# Side-Chain Substitutions in a Minibinder for a Hydrogenase Maturation Protease

The target was a hydrogenase maturation protease from Pseudomonadota.

Target sequence: MPLPPVLVLACGNPSRGDDALGPLLLERLQNWLDGAGLAAGFELIGDFQLQIEHALDLVGRHLVLFIDAGEQTAAPYVFRQARAAGAGAASPSTHALSPEAVLAVLPRIDHEAPPPAFVLCVRGESFALGEGLSAAASSHADAAFELLQFLCRAAERDVWLTRLGAGE

Starting binder sequence: SREEKLEFLREFLEVVLERIRERRERLGGEGGDGLSPFELELIERAVEALEDEDVSEEELEELLEEFKEERARIRAEQ

Folding the sequences together gives this model.
């Protein structure tokens, strides 16, 4: 089975209020990609947080999208580019890595440069254990999902670059 | 350096193996339960490679590529 050229990696804990934004968007995206006949071009991965072994899943990709939630993020979301962090950013024992740190691992486990990578961070209001998604976060997720649909219909680096700063 | 890259590759492979061990513990299984036959073979080869003082970067990179492919295959089956 061929490796899908685009990787979407969403992080968040669905049991902690608006931290469910990443997992929820990933589930919506999977359903939409299937219905739109686009699924073969994408691999969708979910986890509670970024780990160093996720760098292995980025090898050989044409594009990478990281999705998470943030309470310090401008509403409804921020869409930005991620570039590999400088030397020594992460060791194999490091937990809870940034997208930049994970990207910096790739040249240490493979011969190729990191793929073009982007971050969609969606504004969340409350992250309390046991809470459902807030009404505000639900609205932010709807806006973010419209961007996701656009990006996945035209999954090319140059197209994604035209959307930097969307949502702001 | 080549020596620094080799050390990093060993450490990274150890993390990959640790994640598999953690998955097995969550499932409550011992032995091969919850692992594919190919994943078991990869684990055995990885342990042997980590014990080999003369292992090459290329060998470790090949193992990591195989783990990458198996991780993608497992996710596609779910």
């Amino acid at each position: 089975m061929p490796l899908p050229p685009v990787l979407v990696l969403a992080c968040g804990n669905p049991s902690r209020g608006d931290d469910a934004l990443g997992p929820l968007l990933l589930e919506r995206l999977q359903n939409w990609l299937d219905g739109a006949g686009l699924a073969a071009g994408f691999e969708l991965i979910g986890d509670f947080q970024l780990q160093i072994e996720h760098a292995l899943d980025l090898v050989g990709r044409h594009l990478v999208l990281f999705i998470d939630a943030g309470e310090q993020t401008a509403a409804p979301y921020v869409f930005r580019q991620a570039r590999a962090a400088g030397a020594g950013a992460a060791s194999p024992s490091t937990h809870a890595l940034s997208p930049e740190a994970v990207l910096a691992v790739l040249p240490r486990i493979d011969h190729e440069a990191p793929p073009p990578a982007f971050v969609l961070c969606v504004r969340g209001e409350s992250f309390a254990l046991g809470e459902g998604l807030s009404a505000a976060a639900s609205s932010h997720a709807d806006a973010a999902f419209e961007l996701l649909q656009f990006l996945c219909r035209a999954a090319e680096r140059d197209v994604w670059l035209t959307r930097l700063g969307a949502g702001e | 350096s080549r020596e620094e890259k080799l050390e990093f590759l060993r450490e990274f492979l150890e993390v990959v193996l640790e994640r598999i061990r953690e998955r097995r513990e969550r499932l409550g299984g011992e032995g091969g339960d919850g692992l594919s036959p190919f994943e078991l073979e990869l684990i055995e080869r990885a342990v042997e490679a980590l014990e080999d003082e003369d292992v090459s970067e290329e060998e470790l990179e090949e193992l990591l590529e195989e783990f990458k492919e198996e991780r993608a295959r497992i996710r596609a089956e779910q």

All structures and outcomes below are model predictions, and none was tested in the laboratory.

## 1. A72R

A72, in the binder's third helix, only grazed target L3 and E43. Placed in the starting design, the initial reference, A72R shifted predicted binding favorably and was carried forward.

The arginine formed a salt bridge with target E43, hydrogen-bonded to the backbone of M1 and P2, and lay against M1 and L3. Its reach probably outweighed the nearby like charge of target R61.

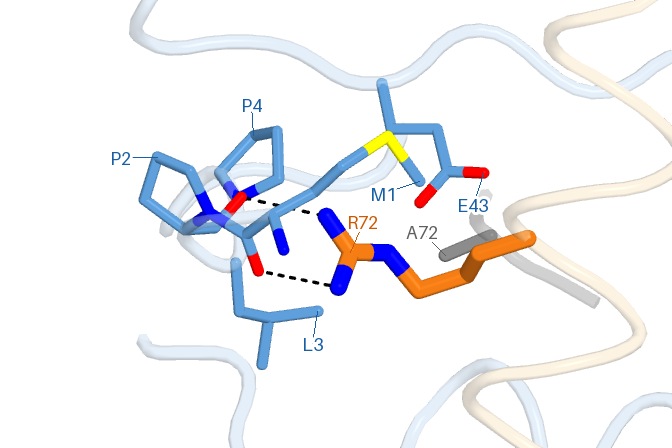
A72R near target M1, P2, L3, P4 and E43, with the old side chain gray, the new one orange and target residues blue. Dashes in these pictures mark polar contacts in a single prediction; the text counts only contacts that most of the models share.

## 2. F8M, R71A and A76E

F8, in the first helix, nestled against target P92, V105, R108 and I109. In the third helix, R71 paired with target D57 and A76 touched M1. This variant looked like a far worse predicted binder than the reference.

It had no reliable modelled position on the target. Losing an aromatic ring or a salt bridge, or adding an acid, could each have contributed.

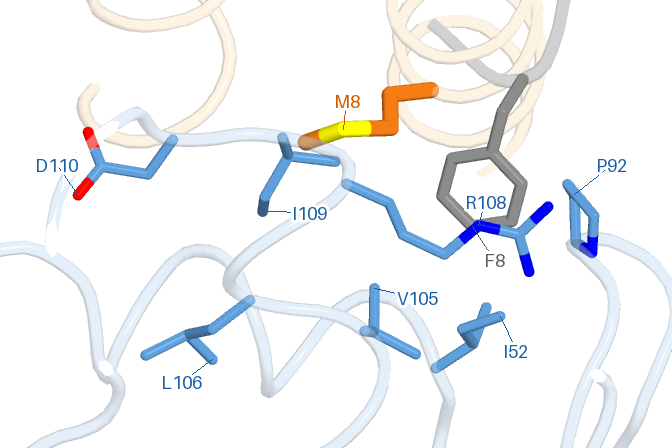
F8M, overlaid on the reference pose, near target I52, P92, V105, R108 and I109.

## 3. F12P, E61Q and R75L

F12, in the first helix, contacted target I52, E53, L56, V105 and I109. In the third, E61 hydrogen-bonded to target H111, while R75 touched I45 and formed salt bridges with E43 and D57. After these substitutions, the binder was predicted to hold on far more loosely than the reference.

No dependable pose emerged. Proline disrupts helices and leucine cannot form salt bridges, but neither effect was isolated.

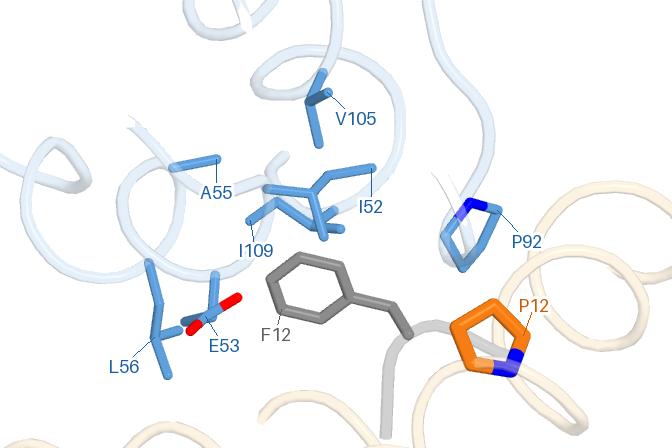
F12P, overlaid on the reference pose, near target I52, E53, L56, V105 and I109.

## 4. F8M

Here only F8 was replaced, removing the ring that met target P92, V105, R108 and I109. The substitution shifted predicted binding very unfavorably.

The binder's placement became uncertain, so F8M alone could account for the result of design 2. This largely nonpolar patch seemed to need a broad, rigid ring that flexible methionine could not imitate.

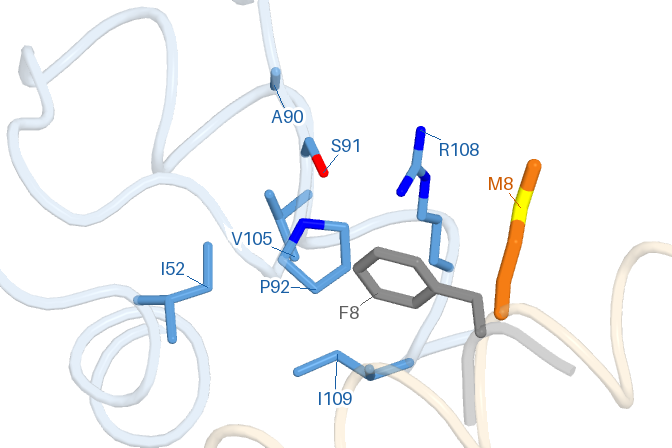
F8M near target I52, P92, V105, R108 and I109.

## 5. L9A

L9, in the first helix, rested against target I109. The L9A variant looked like a far worse predicted binder than the reference.

No credible pose was found. Although its contact was modest, leucine may have sealed the hydrophobic patch around target I109 or supported the binder's own fold.

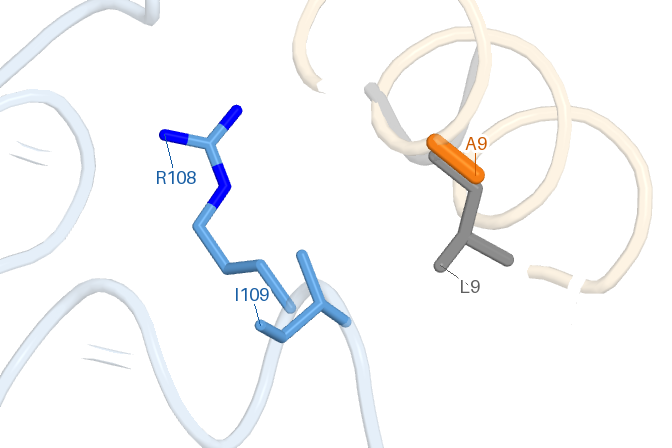
L9A near target R108 and I109.

## 6. E61I, L64V and R72F

Along the third helix, E61 hydrogen-bonded to target H111, L64 lay near I109, and R72 engaged the N-terminus and E43. With all three replaced, the binder was expected to hold on about as tightly as the reference, which was retained.

I61 still touched target H111, V64 met I109, and F72 lay against P2, L3, P4 and E43. Binder K68 lost its hydrogen bond to target V59. Added nonpolar contact may have offset the missing polar bonds.

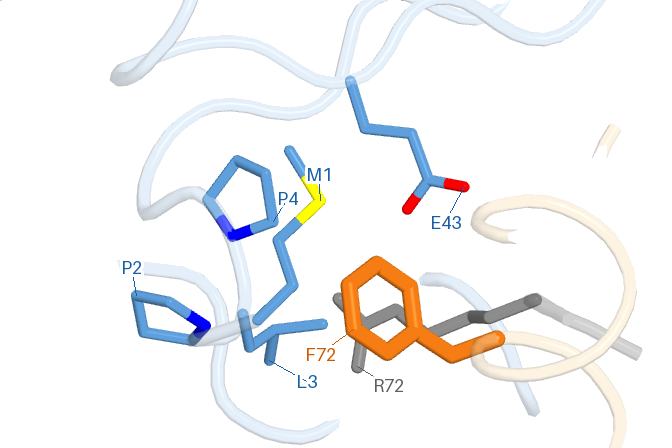
R72F near target M1, P2, L3, P4 and E43.

## 7. F12Y, E61K and R72E

F12 occupied the patch around target I52 and L56, E61 bonded to H111, and R72 paired with E43. Together, the substitutions moved predicted binding far in the unfavorable direction.

Y12 kept the ring's contacts and added a hydrogen bond to the backbone of target I52, and K61 still bonded to H111. E72, however, only brushed L3. Lost contact and repulsion from target E43 were plausible causes, though a cost from the tyrosine hydroxyl or the lysine could not be excluded.

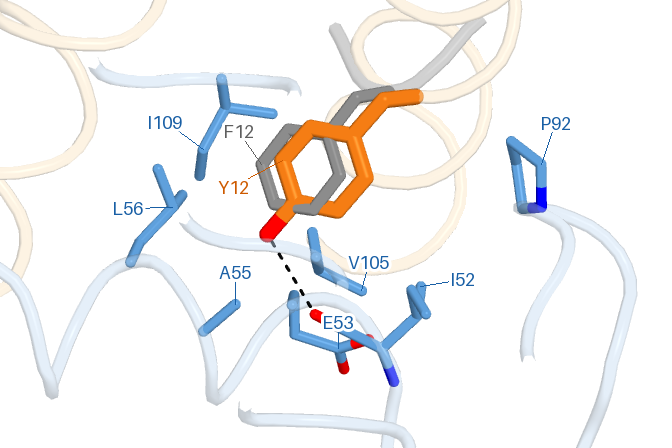
F12Y near target I52, E53, L56, V105 and I109.

## 8. G34E

G34 sat in a binder loop without lasting target contact. In the predictions, G34E looked like neither a better nor a worse binder than the reference and was not kept.

The glutamate also stayed clear of the target, which probably explained the indifference.

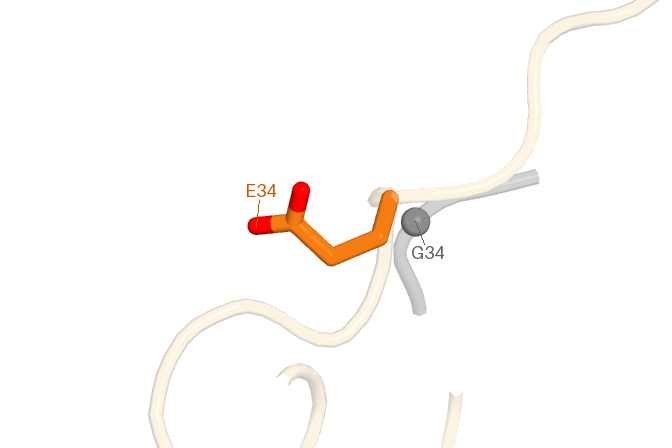
G34E, with no target residue close enough to be drawn.

## 9. K5R, R10K and V15I

In the first helix, K5 leaned on target R108, R10 made no persistent target contact, and V15 touched P92. After these substitutions, the binder was predicted to hold on more tightly than the reference. It became the new reference.

R5 hydrogen-bonded to the backbone of target R108, I15 reached I52 as well as P92, and K10 remained out of contact. The new bond and fuller hydrophobic packing were both plausible contributors, but neither was tested alone.

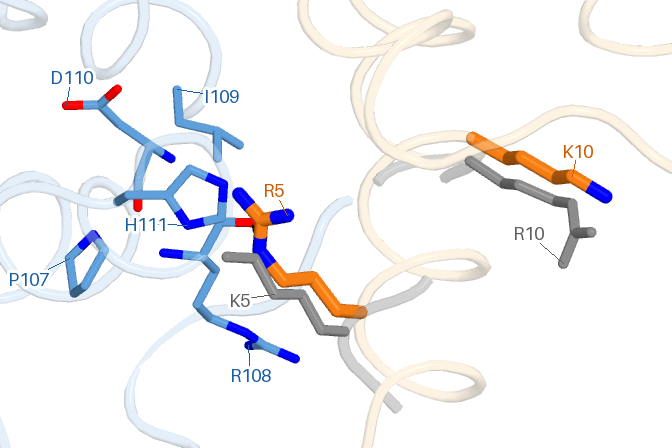
K5R and R10K near target P107, R108, I109, D110 and H111.

## 10. F8L, L9F and R75A

F8 and L9 shared target I109, while R75 touched I45 and paired with D57. Placed in the reference, these substitutions shifted predicted binding sharply for the worse.

The variant could not be positioned with confidence. Removing the F8 ring echoed design 4, although crowding at position 9 or the lost salt bridge might also have mattered.

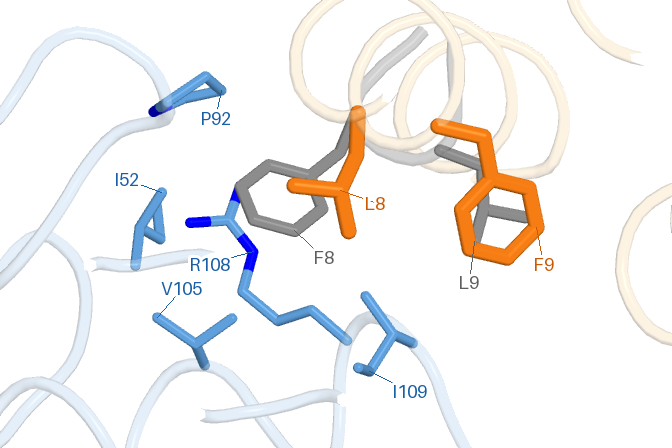
F8L and L9F, overlaid on the reference pose, near target I52, P92, V105, R108 and I109.

## 11. K68G

K68, in the third helix, lay against target L56 and hydrogen-bonded to the backbone of V59. K68G looked about equal to the reference as a predicted binder and was not adopted.

Glycine scarcely reached target L56, and binder R72 lost its salt bridge with E43, while L64 gained contact with I109. The lysine's interactions were apparently dispensable.

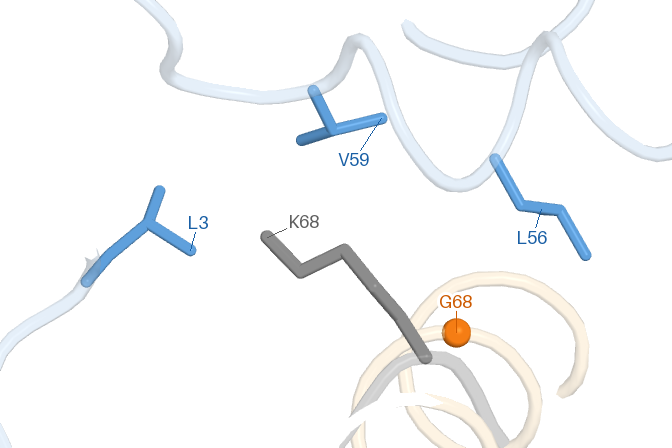
K68G near target L3, L56 and V59.

## 12. E11G

E11, in the first helix, touched target P92. After E11G, the binder was expected to hold on about as tightly as the reference, which stayed in place.

Glycine all but lost the contact. Binder F8 and I15 also covered target P92, perhaps making the glutamate redundant.

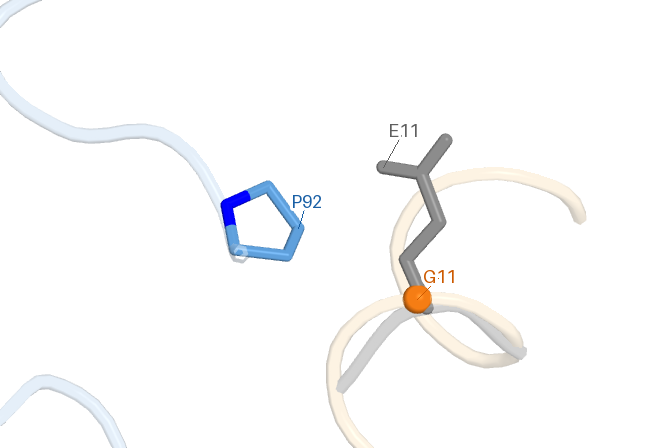
E11G near target P92.

## 13. K68M

This substitution put an uncharged chain in place of the lysine that contacted target L56 and V59. K68M left predicted binding about where it was and was not retained.

Methionine lay against both residues without the hydrogen bond. Binder R72 exchanged its backbone bonds to target M1 and P2 for one to L56. As with glycine, position 68 appeared to need neither its charge nor its hydrogen bond.

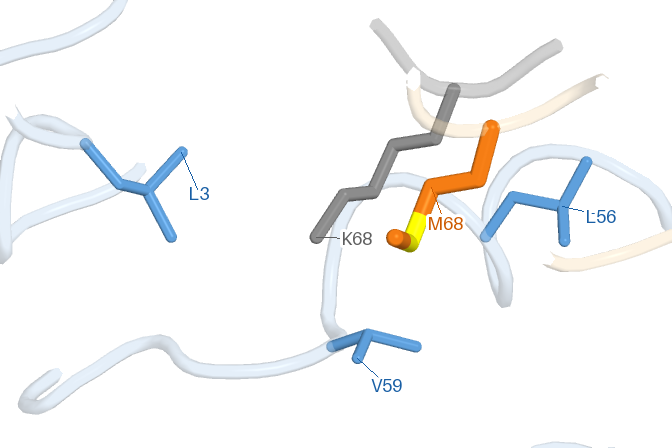
K68M near target L3, L56 and V59.

## 14. E48A

E48, in the binder's second helix, had no sustained target contact. The E48A variant was predicted to bind neither better nor worse than the reference and was set aside.

Alanine likewise made no lasting contact, consistent with a position outside the interface.

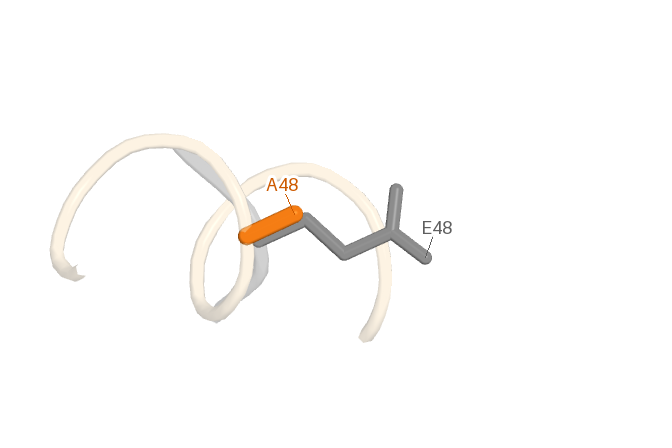
E48A, with no target residue close enough to be drawn.

## 15. F12M, F67H and K68R

F12 spanned target I52, E53, L56, V105 and I109. In the third helix, F67 skimmed target L56 and K68 contacted L56 and V59. After these substitutions, the binder was predicted to hold on far more loosely than the reference.

M12 no longer reached target V105, H67 made no stable target contact, and binder E61 lost its bond to H111. R68 hydrogen-bonded to the backbone of target L56 and V59 but approached the like-charged R61. Loss of the F12 ring was a reasonable suspect, though the polar histidine or charge repulsion could also have been responsible.

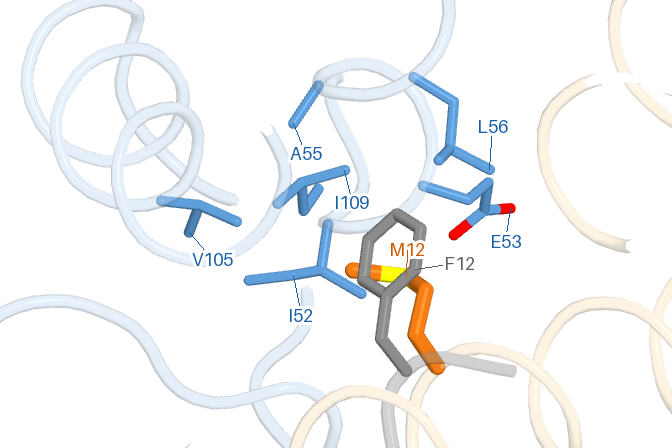
F12M near target I52, E53, A55, L56, V105 and I109.

## The resulting binder

Design 9 was the best overall, carrying K5R, R10K, V15I and A72R. Its interface was modelled with confidence, and its predicted binding was far better than that of the starting design.

Final binder sequence: SREERLEFLKEFLEIVLERIRERRERLGGEGGDGLSPFELELIERAVEALEDEDVSEEELEELLEEFKEERRRIRAEQ

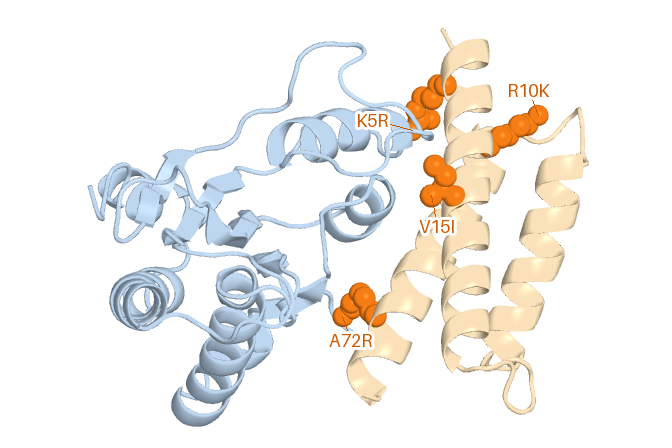
The final complex, with the target pale blue, the binder pale orange and side chains that differ from the start shown as orange spheres.

## What the target wants from a binder

The predictions favored a hydrophobic face on the binder's first helix, covering target I52, L56, P92, V105 and I109. The clearest requirements were phenylalanine at position 8 and leucine rather than alanine at 9. Phenylalanine also looked preferable at 12, although it was only ever replaced alongside other residues. Arginine at 5 and isoleucine at 15 were favored as part of a combined change.

Around this core, binder R19, R71, R72 and R75 complemented the target's acidic E53, D57 and E43. Only the arginine at 72 was assessed alone, and that position seemed to want a large side chain reaching the target's N-terminus, with phenylalanine tolerated in one combination. Binder positions 11, 34, 48 and 68 accepted individual substitutions with little predicted effect.

The predictions argued most firmly against losing the F8 ring or shrinking L9. Less directly, they discouraged proline in the first helix, an acid facing target E43, and removal of binder R75.